Nanobody designs against an isochorismatase-like protein

The target was an isochorismatase-like domain-containing protein from Candidatus Methanomassiliicoccus intestinalis.

Target sequence: MIDIPDKNERKLALVVVDVQKKFSVDVPFERQIENINRAARMFREADRPVIFVKYLGNSHGHPDMGPEGDEYFEGIVTDSSDITVYKRHMNSFRETELADVIKKSGCDNILIAGMITQYCVMSTYFAAFDNGLIPFLMEDAIISNDEKMNTAAEQLCKTYNFEEVKENLEKVKI

Starting nanobody, numbered sequentially along the chain: QVQLQESGGGLVQAGGSLRLSCAASGSTISNGIVGWYRQAPGKQREFVAISFFEFQYYAGSVKGRFTISRDNAKNTVYLQMNSLEPEDTAVYYCNVIINKKDYWGQGTQVTVSA

A model of the two together, with the target as the first chain:
Amino acid sequence: MIDIPDKNERKLALVVVDVQKKFSVDVPFERQIENINRAARMFREADRPVIFVKYLGNSHGHPDMGPEGDEYFEGIVTDSSDITVYKRHMNSFRETELADVIKKSGCDNILIAGMITQYCVMSTYFAAFDNGLIPFLMEDAIISNDEKMNTAAEQLCKTYNFEEVKENLEKVKI
Amino acid sequence: QVQLQESGGGLVQAGGSLRLSCAASGSTISNGIVGWYRQAPGKQREFVAISFFEFQYYAGSVKGRFTISRDNAKNTVYLQMNSLEPEDTAVYYCNVIINKKDYWGQGTQVTVSA
Repeated sequence: MIDIPDKNERKLALVVVDVQKKFSVDVPFERQIENINRAARMFREADRPVIFVKYLGNSHGHPDMGPEGDEYFEGIVTDSSDITVYKRHMNSFRETELADVIKKSGCDNILIAGMITQYCVMSTYFAAFDNGLIPFLMEDAIISNDEKMNTAAEQLCKTYNFEEVKENLEKVKI
Repeated sequence: QVQLQESGGGLVQAGGSLRLSCAASGSTISNGIVGWYRQAPGKQREFVAISFFEFQYYAGSVKGRFTISRDNAKNTVYLQMNSLEPEDTAVYYCNVIINKKDYWGQGTQVTVSA
């Protein structure tokens, strides 16, 4: 069992990974997009960091859509207070300022949402430990071309649902 | 009732190799998510390697040196540890998730001398 901090000590930041047009998948994911927007709104209202990670590396087998493919899905709602981190690898920490941004914001735990579950999301989850951060997945806010990947990831990883997020944002101060 | 038993630990010099085994009983691991974790004295337990369908994830400190595998016919999980360093000294635990239930072994000691 991985030791994780007491839930009343988890200074969470929201990290939204790769919600970009070039990663679109053939299964419906509108509900996950809505959940991502909801989580981001909750974090903003609590003055907690919302960090979008944007992939600008090789397509990894996805169609080359040019610069338009780098854009977020139209359903993604952003705010001027959001932080953007650019990456060129599946691991969102590799050669980026992500760890520094999280820590300088006073956070030590991260709530991860976005896509693709078995690639960038899971790679980022496990890389968090190497960076002294404790990761969690946002339930029903991870996206894959294969739904069994989402189910299995939520069994393997520690997760938050919206009730638990609300409790954290109300009780844990940065 | 699933039980996991680790073996293959011991004392080895830096640069050496060990293979850890984790034999499962009480249920097949063929449909499970399997992993290895370790805990050094005075430290928190940390992730080492996870096998998740056809994907593997490794801690940065072991990537390229350790390999997770399984043999479903023997109902056993392995961790091949190469190029061992003193910092790899820890108790190693195997973990299996089957049908949303989390199972752990009792651990096996690995000691790497300089």

All structures here were modeled, and every effect on binding is a prediction, not a measurement.

The first design, F53M+Y57G, gave a large predicted loss. In the binder's CDR2, Phe53 had rested against the target's Lys148, Met149 and Ala152, while Tyr57 had lain against Met122 and Phe126 and hydrogen-bonded to the Gln118 backbone. Glycine could supply none of the tyrosine's side-chain interactions, a plausible cause, although the variant could not be placed reliably.

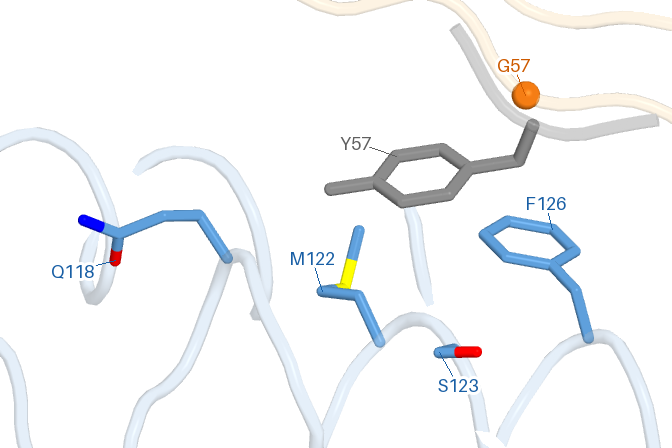
Y57G overlaid on the earlier pose near Gln118, Met122 and Phe126, with the old side chain gray, the new residue orange and target residues blue. Dashes in these pictures mark polar contacts in a single prediction; some don't hold up in repeat predictions, and the text doesn't count them.

With F52W+F53Q, computed binding went down sharply. The binder's Phe52 had sat among the target's Met122, Met149, Ala152, Ala153 and Leu156, a hydrophobic patch on its helices. Tryptophan may have been too bulky there, and glutamine too polar next door, but no dependable complex emerged to show it.

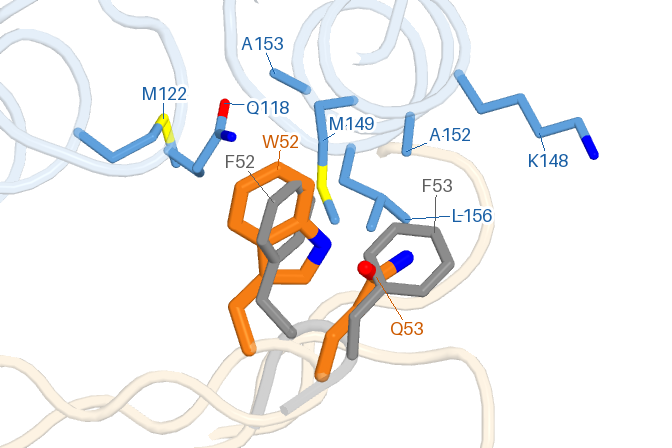
F52W+F53Q with target Met122, Lys148, Met149, Ala152 and Leu156.

F55A+I97R ranked far worse too. Phe55 in CDR2 had covered the target's Gln118 and Tyr119, and Ile97 in CDR3 had leaned on Gln155 and Leu156. The binding mode became uncertain, perhaps because alanine offered little surface and arginine brought charge beside a leucine.

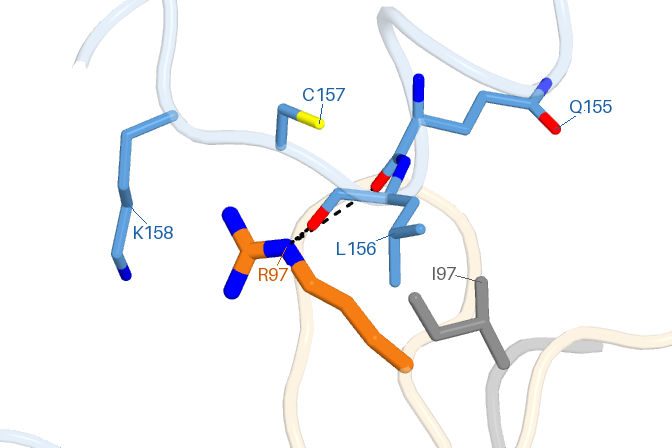
I97R with target Gln155 and Leu156.

Design 4, G32S+F55L, was predicted to boost binding. Leu55 kept the phenylalanine's contacts with the target's Gln118 and Tyr119, so a ring was apparently unnecessary. Position 32 in CDR1 made no lasting contact as either residue, and framework Arg45 stopped packing against the target's Met1. These contacts did not explain the gain. Both replacements entered the parent sequence, the best design so far and the basis for further changes.

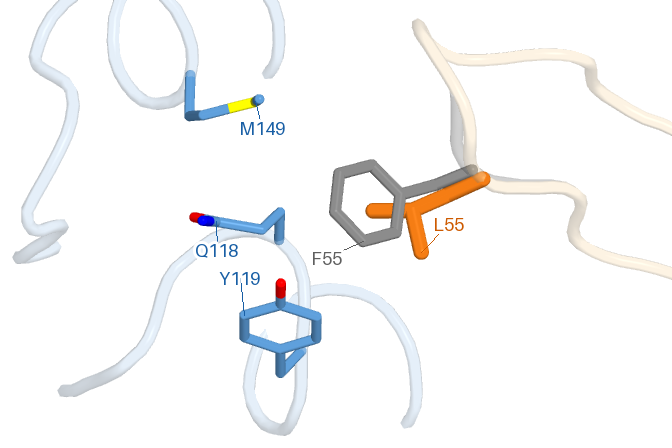
F55L with target Gln118, Tyr119 and Met149.

Next came L55Y+I97R, a large predicted loss. It altered the binder's leucine against the target's Gln118 and Tyr119 and its isoleucine against Gln155 and Leu156, leaving no trustworthy pose. Arg97 had now fared badly with different partners, which made it the likelier culprit without clearing Tyr55.

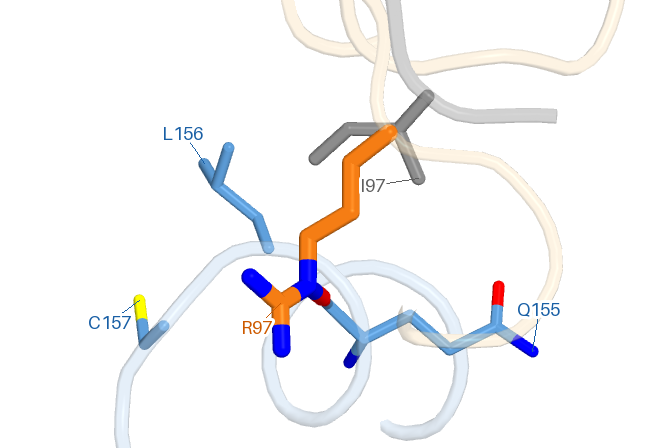
I97R beside target Gln155, Leu156 and Cys157.

Computed binding went up with A59R+I98Q. In CDR2, Ala59 had only grazed the target's Asp130, and Arg59 brushed both Phe129 and Asp130. A positive charge near that aspartate may have helped, though no salt bridge appeared. Position 98 in CDR3 had no stable contact before or after. The cause remained unclear, and both replacements joined the parent sequence.

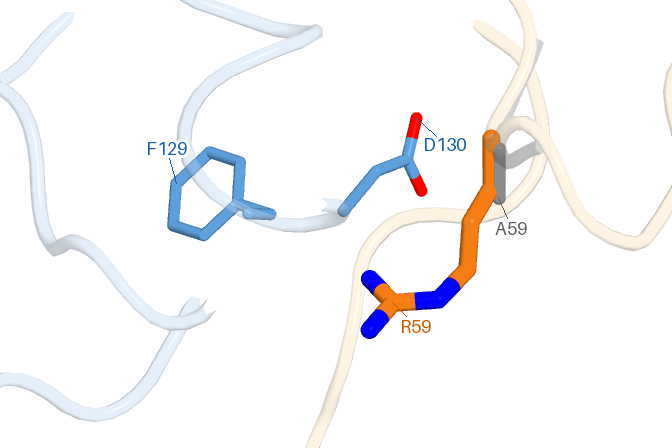
A59R with target Phe129 and Asp130.

L55W+Y57I was predicted to diminish binding greatly. Trp55 still met the target's Gln118 and Tyr119, but Ile57 retained only Phe126, giving up Met122 and the hydrogen bond to the Gln118 backbone. The binder's Trp104 also left the target's Met1. Isoleucine's shorter reach and missing hydroxyl offered a likely explanation, though tryptophan's bulk could have contributed.

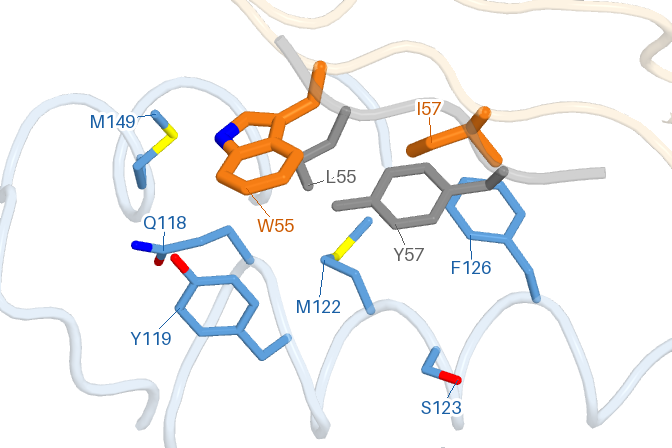
L55W+Y57I with target Gln118, Tyr119, Met122 and Phe126.

Design 8 carried R59H+K100S and ranked far worse. Arg59 had made only glancing contact with the target's Phe129 and Asp130, and Lys100 in CDR3 had lain against Gln155. Both new side chains were shorter and largely uncharged. The model could not settle on a placement, a bigger effect than those modest contacts could explain.

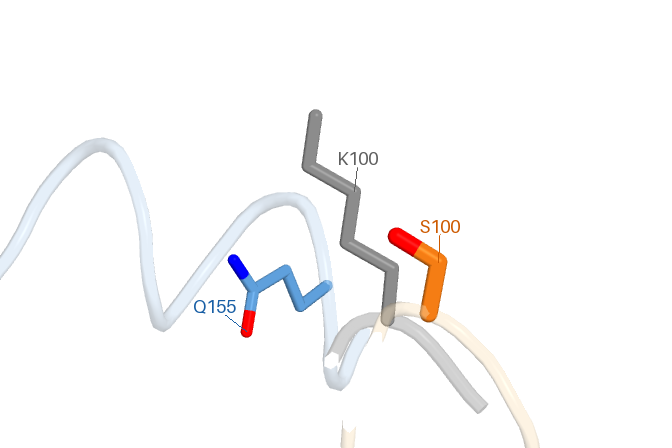
K100S overlaid on the earlier pose beside target Gln155.

For F52Y+Y57Q, computed binding fell steeply. The first replacement added a hydroxyl where the binder's Phe52 had met the nonpolar patch around the target's Met149 and Leu156. The second removed the ring that had lain against Met122 and Phe126. Either could have weakened the hydrophobic fit, but the pose was too uncertain to tell.

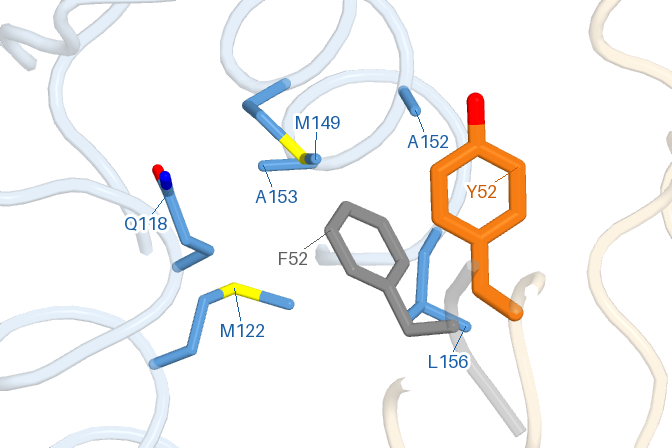
F52Y overlaid on the earlier pose among target Met122, Met149, Ala152, Ala153 and Leu156.

T28D+K100E produced a predicted gain. Glu100 lay against the target's Gln155 as lysine had, and position 28 in CDR1 formed no persistent contact either way. Elsewhere, the binder's Arg45 gained packing and a salt bridge with the target's Asp3, and Ile50 reached Ile2, while Gln44 left Asp3 and Trp104 left Met1. This rearrangement along the target's N-terminal segment may have helped, but could not be assigned to either replacement. Both were carried into the parent sequence.

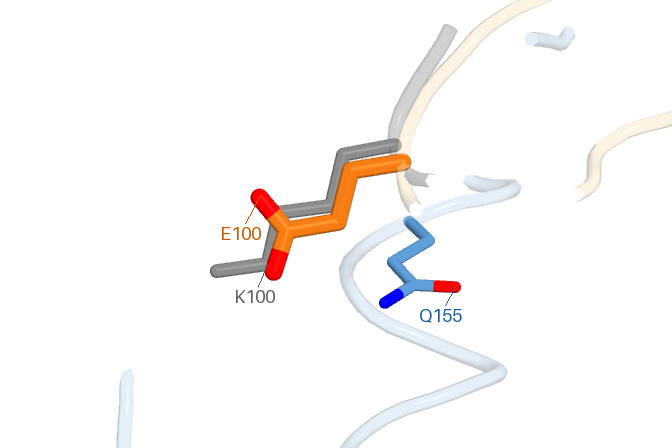
K100E with target Gln155.

Y57R+R59A ranked far worse. It exchanged the binder's tyrosine at the target's Gln118, Met122 and Phe126 for a charged chain, and removed the arginine near Asp130. No convincing complex resulted. Since earlier designs had tolerated Ala59, losing Tyr57 seemed the larger problem.

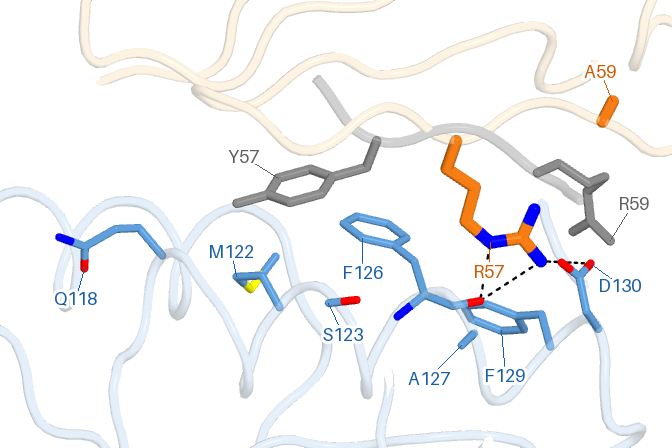
Y57R+R59A with target Gln118, Met122, Phe126, Phe129 and Asp130.

Design 12, I50F+F53Y, brought a large predicted loss. Ile50 in CDR2 had nestled against the target's Ile2, Phe126 and Leu156, and Phe53 against Met149 and Ala152. A rigid ring at 50 may have crowded its neighbors, while a hydroxyl at 53 had no obvious partner. The variant's placement was too doubtful to check either idea.

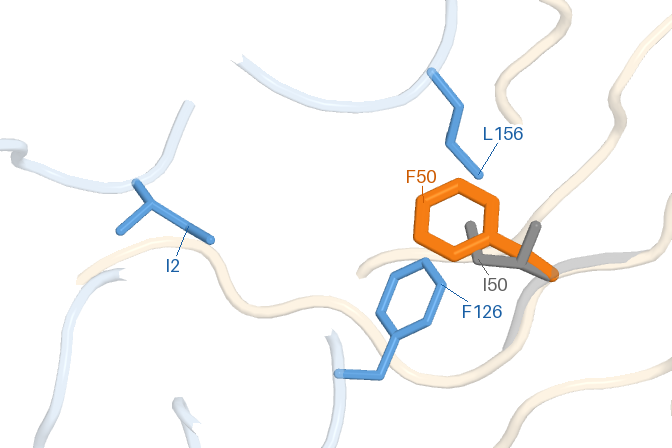
I50F with target Ile2, Phe126 and Leu156.

With I97V+E100R, computed binding went down. Valine, one carbon smaller than isoleucine, only skimmed the target's Gln155 and Leu156. Arg100 preserved the contact with Gln155, but the binder's Ile50 lost Ile2. Looser hydrophobic packing was a reasonable explanation, although the charge reversal might also have mattered.

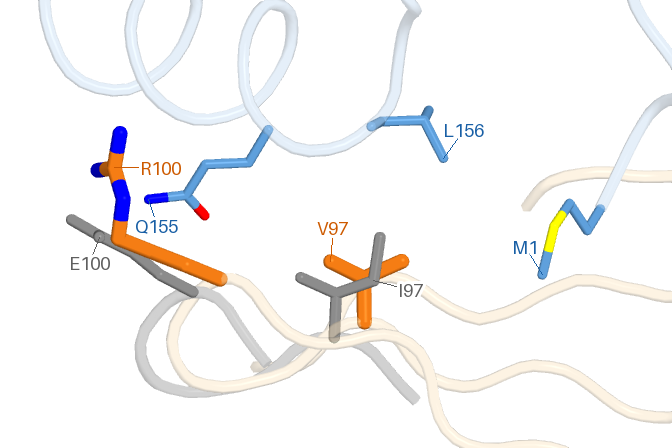
I97V+E100R with target Met1, Gln155 and Leu156.

L55E+I97V was predicted to diminish binding substantially. Glu55 kept the target's Tyr119 but lost Gln118, and Val97 again made only faint contact. The binder's Arg45 lost its salt bridge with Asp3, and Ile50 lost Ile2. New contacts from binder to target, Gln44 to Asp3, Phe52 to Gln118 and Tyr57 to Ser123, did not compensate. The steeper drop than in the previous Val97 design suggested that a carboxylate suited position 55 poorly.

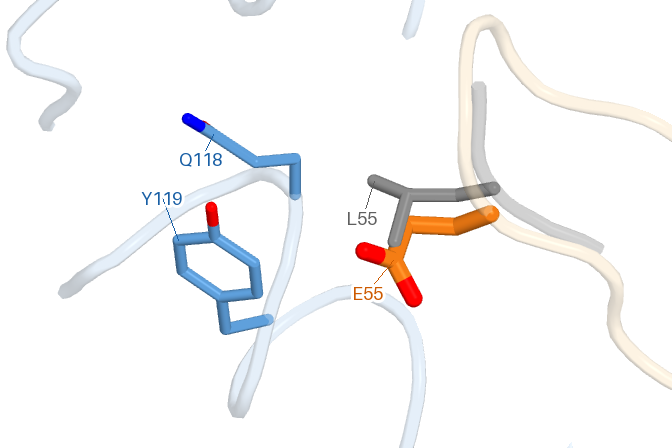
L55E with target Gln118 and Tyr119.

I50M+D102A ranked far worse. In the parent sequence, Asp102 in CDR3 touched the target's Met1 and hydrogen-bonded to its backbone, something an alanine side chain could not do. Methionine stayed hydrophobic but changed the shape presented to the target's Ile2, Phe126 and Leu156. The modeled complex was unreliable, and either change could have been responsible.

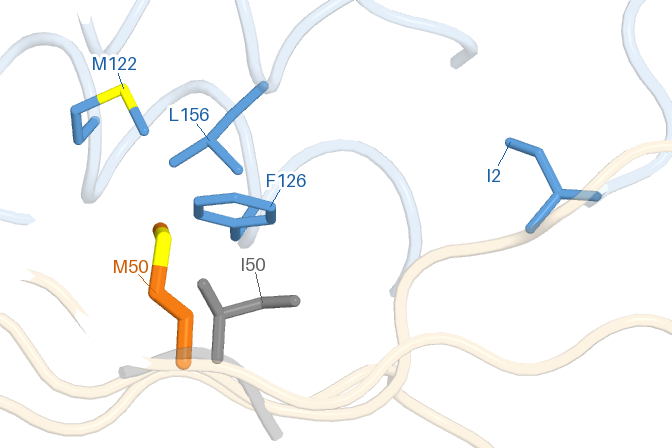
I50M with target Ile2, Met122, Phe126 and Leu156.

Design 16, I97Q+E100K, gave a predicted loss. Gln97 stayed against the target's Leu156 and formed a hydrogen bond to the Gln155 backbone, while Lys100 only brushed Gln155. The binder's Tyr37 lost Ile2, and Arg45 traded its Asp3 salt bridge for contact with Met1 as Gln44 returned to Asp3. The new hydrogen bond apparently did not offset the altered hold on the N-terminal segment.

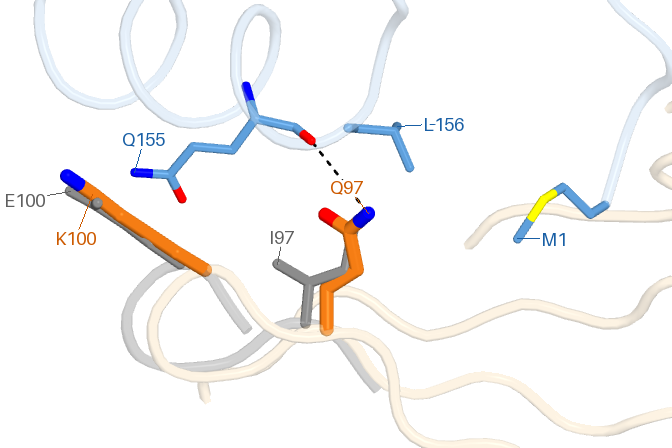
I97Q+E100K with target Met1, Gln155 and Leu156.

Computed binding dropped heavily with I33M+D102M. Met33 in CDR1 kept isoleucine's contacts with the target's Ala152 and Leu156, but Met102 lay against Gln155 and Leu156 instead of hydrogen-bonding to Met1. The whole pose shifted: the binder's Phe52 picked up Gln118, while Tyr37 lost Ile2 and Arg45 lost Asp3. Removing Asp102 may have released the target's N-terminus, though its effect was not isolated.

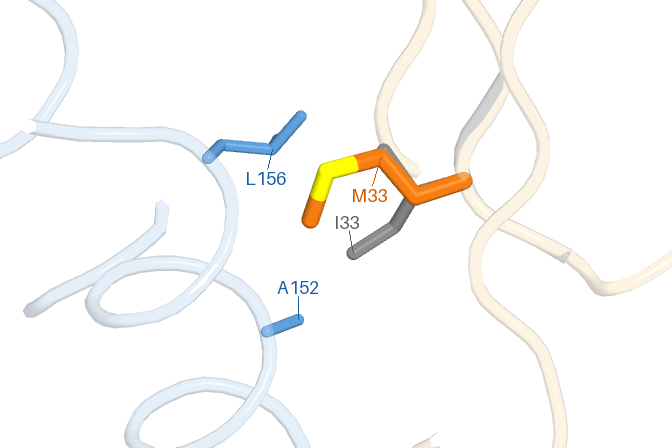
I33M with target Ala152 and Leu156, the old binder overlaid on the new pose.

The best overall was design 10, which had accumulated T28D+G32S+F55L+A59R+I98Q+K100E. It ranked far better than the start, and its interface was predicted with confidence.

Final sequence: QVQLQESGGGLVQAGGSLRLSCAASGSDISNSIVGWYRQAPGKQREFVAISFFELQYYRGSVKGRFTISRDNAKNTVYLQMNSLEPEDTAVYYCNVIQNEKDYWGQGTQVTVSA

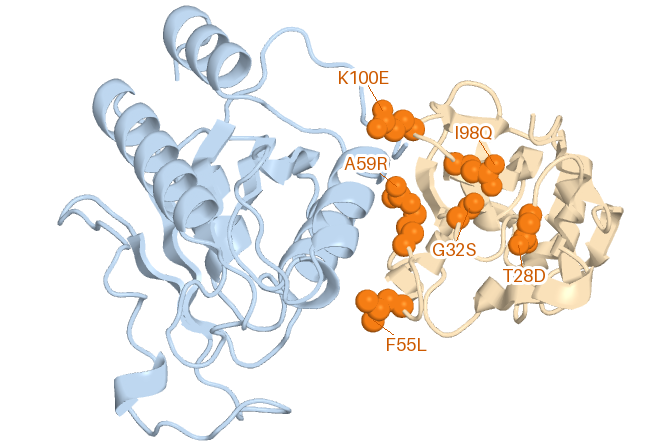
The final complex, with the target pale blue, the binder pale orange and side chains that differ from the start as orange spheres.

So what did this target want? Replacements always came in pairs, so each preference is an inference, but the predictions favored preserving a hydrophobic center against its helices. The binder's Phe52 and Phe53 covered the target's Met149 and Ala152, with Phe52 also reaching Met122, Ala153 and Leu156. Ile33, Ile50 and Ile97 converged on Leu156, and Phe47 met Phe126 and Phe129. Position 57 favored tyrosine, combining a ring against Met122 and Phe126 with a hydrogen bond to the Gln118 backbone. Position 55 suited a medium-sized nonpolar residue, leucine in the best design.

Around that center, the predictions favored polar anchors: the binder's Arg45 paired with the target's Asp3, Asp102 bonded to the Met1 backbone, and the Gly60 backbone bonded to Asp130. The predicted gains came from designs that left the center largely intact and changed its edges, including Arg59 near Asp130 and Glu100 against Gln155. They argued against replacing Tyr57 or Asp102, reshaping positions 50, 52 and 53, putting charge at 55, or making position 97 smaller, polar or charged.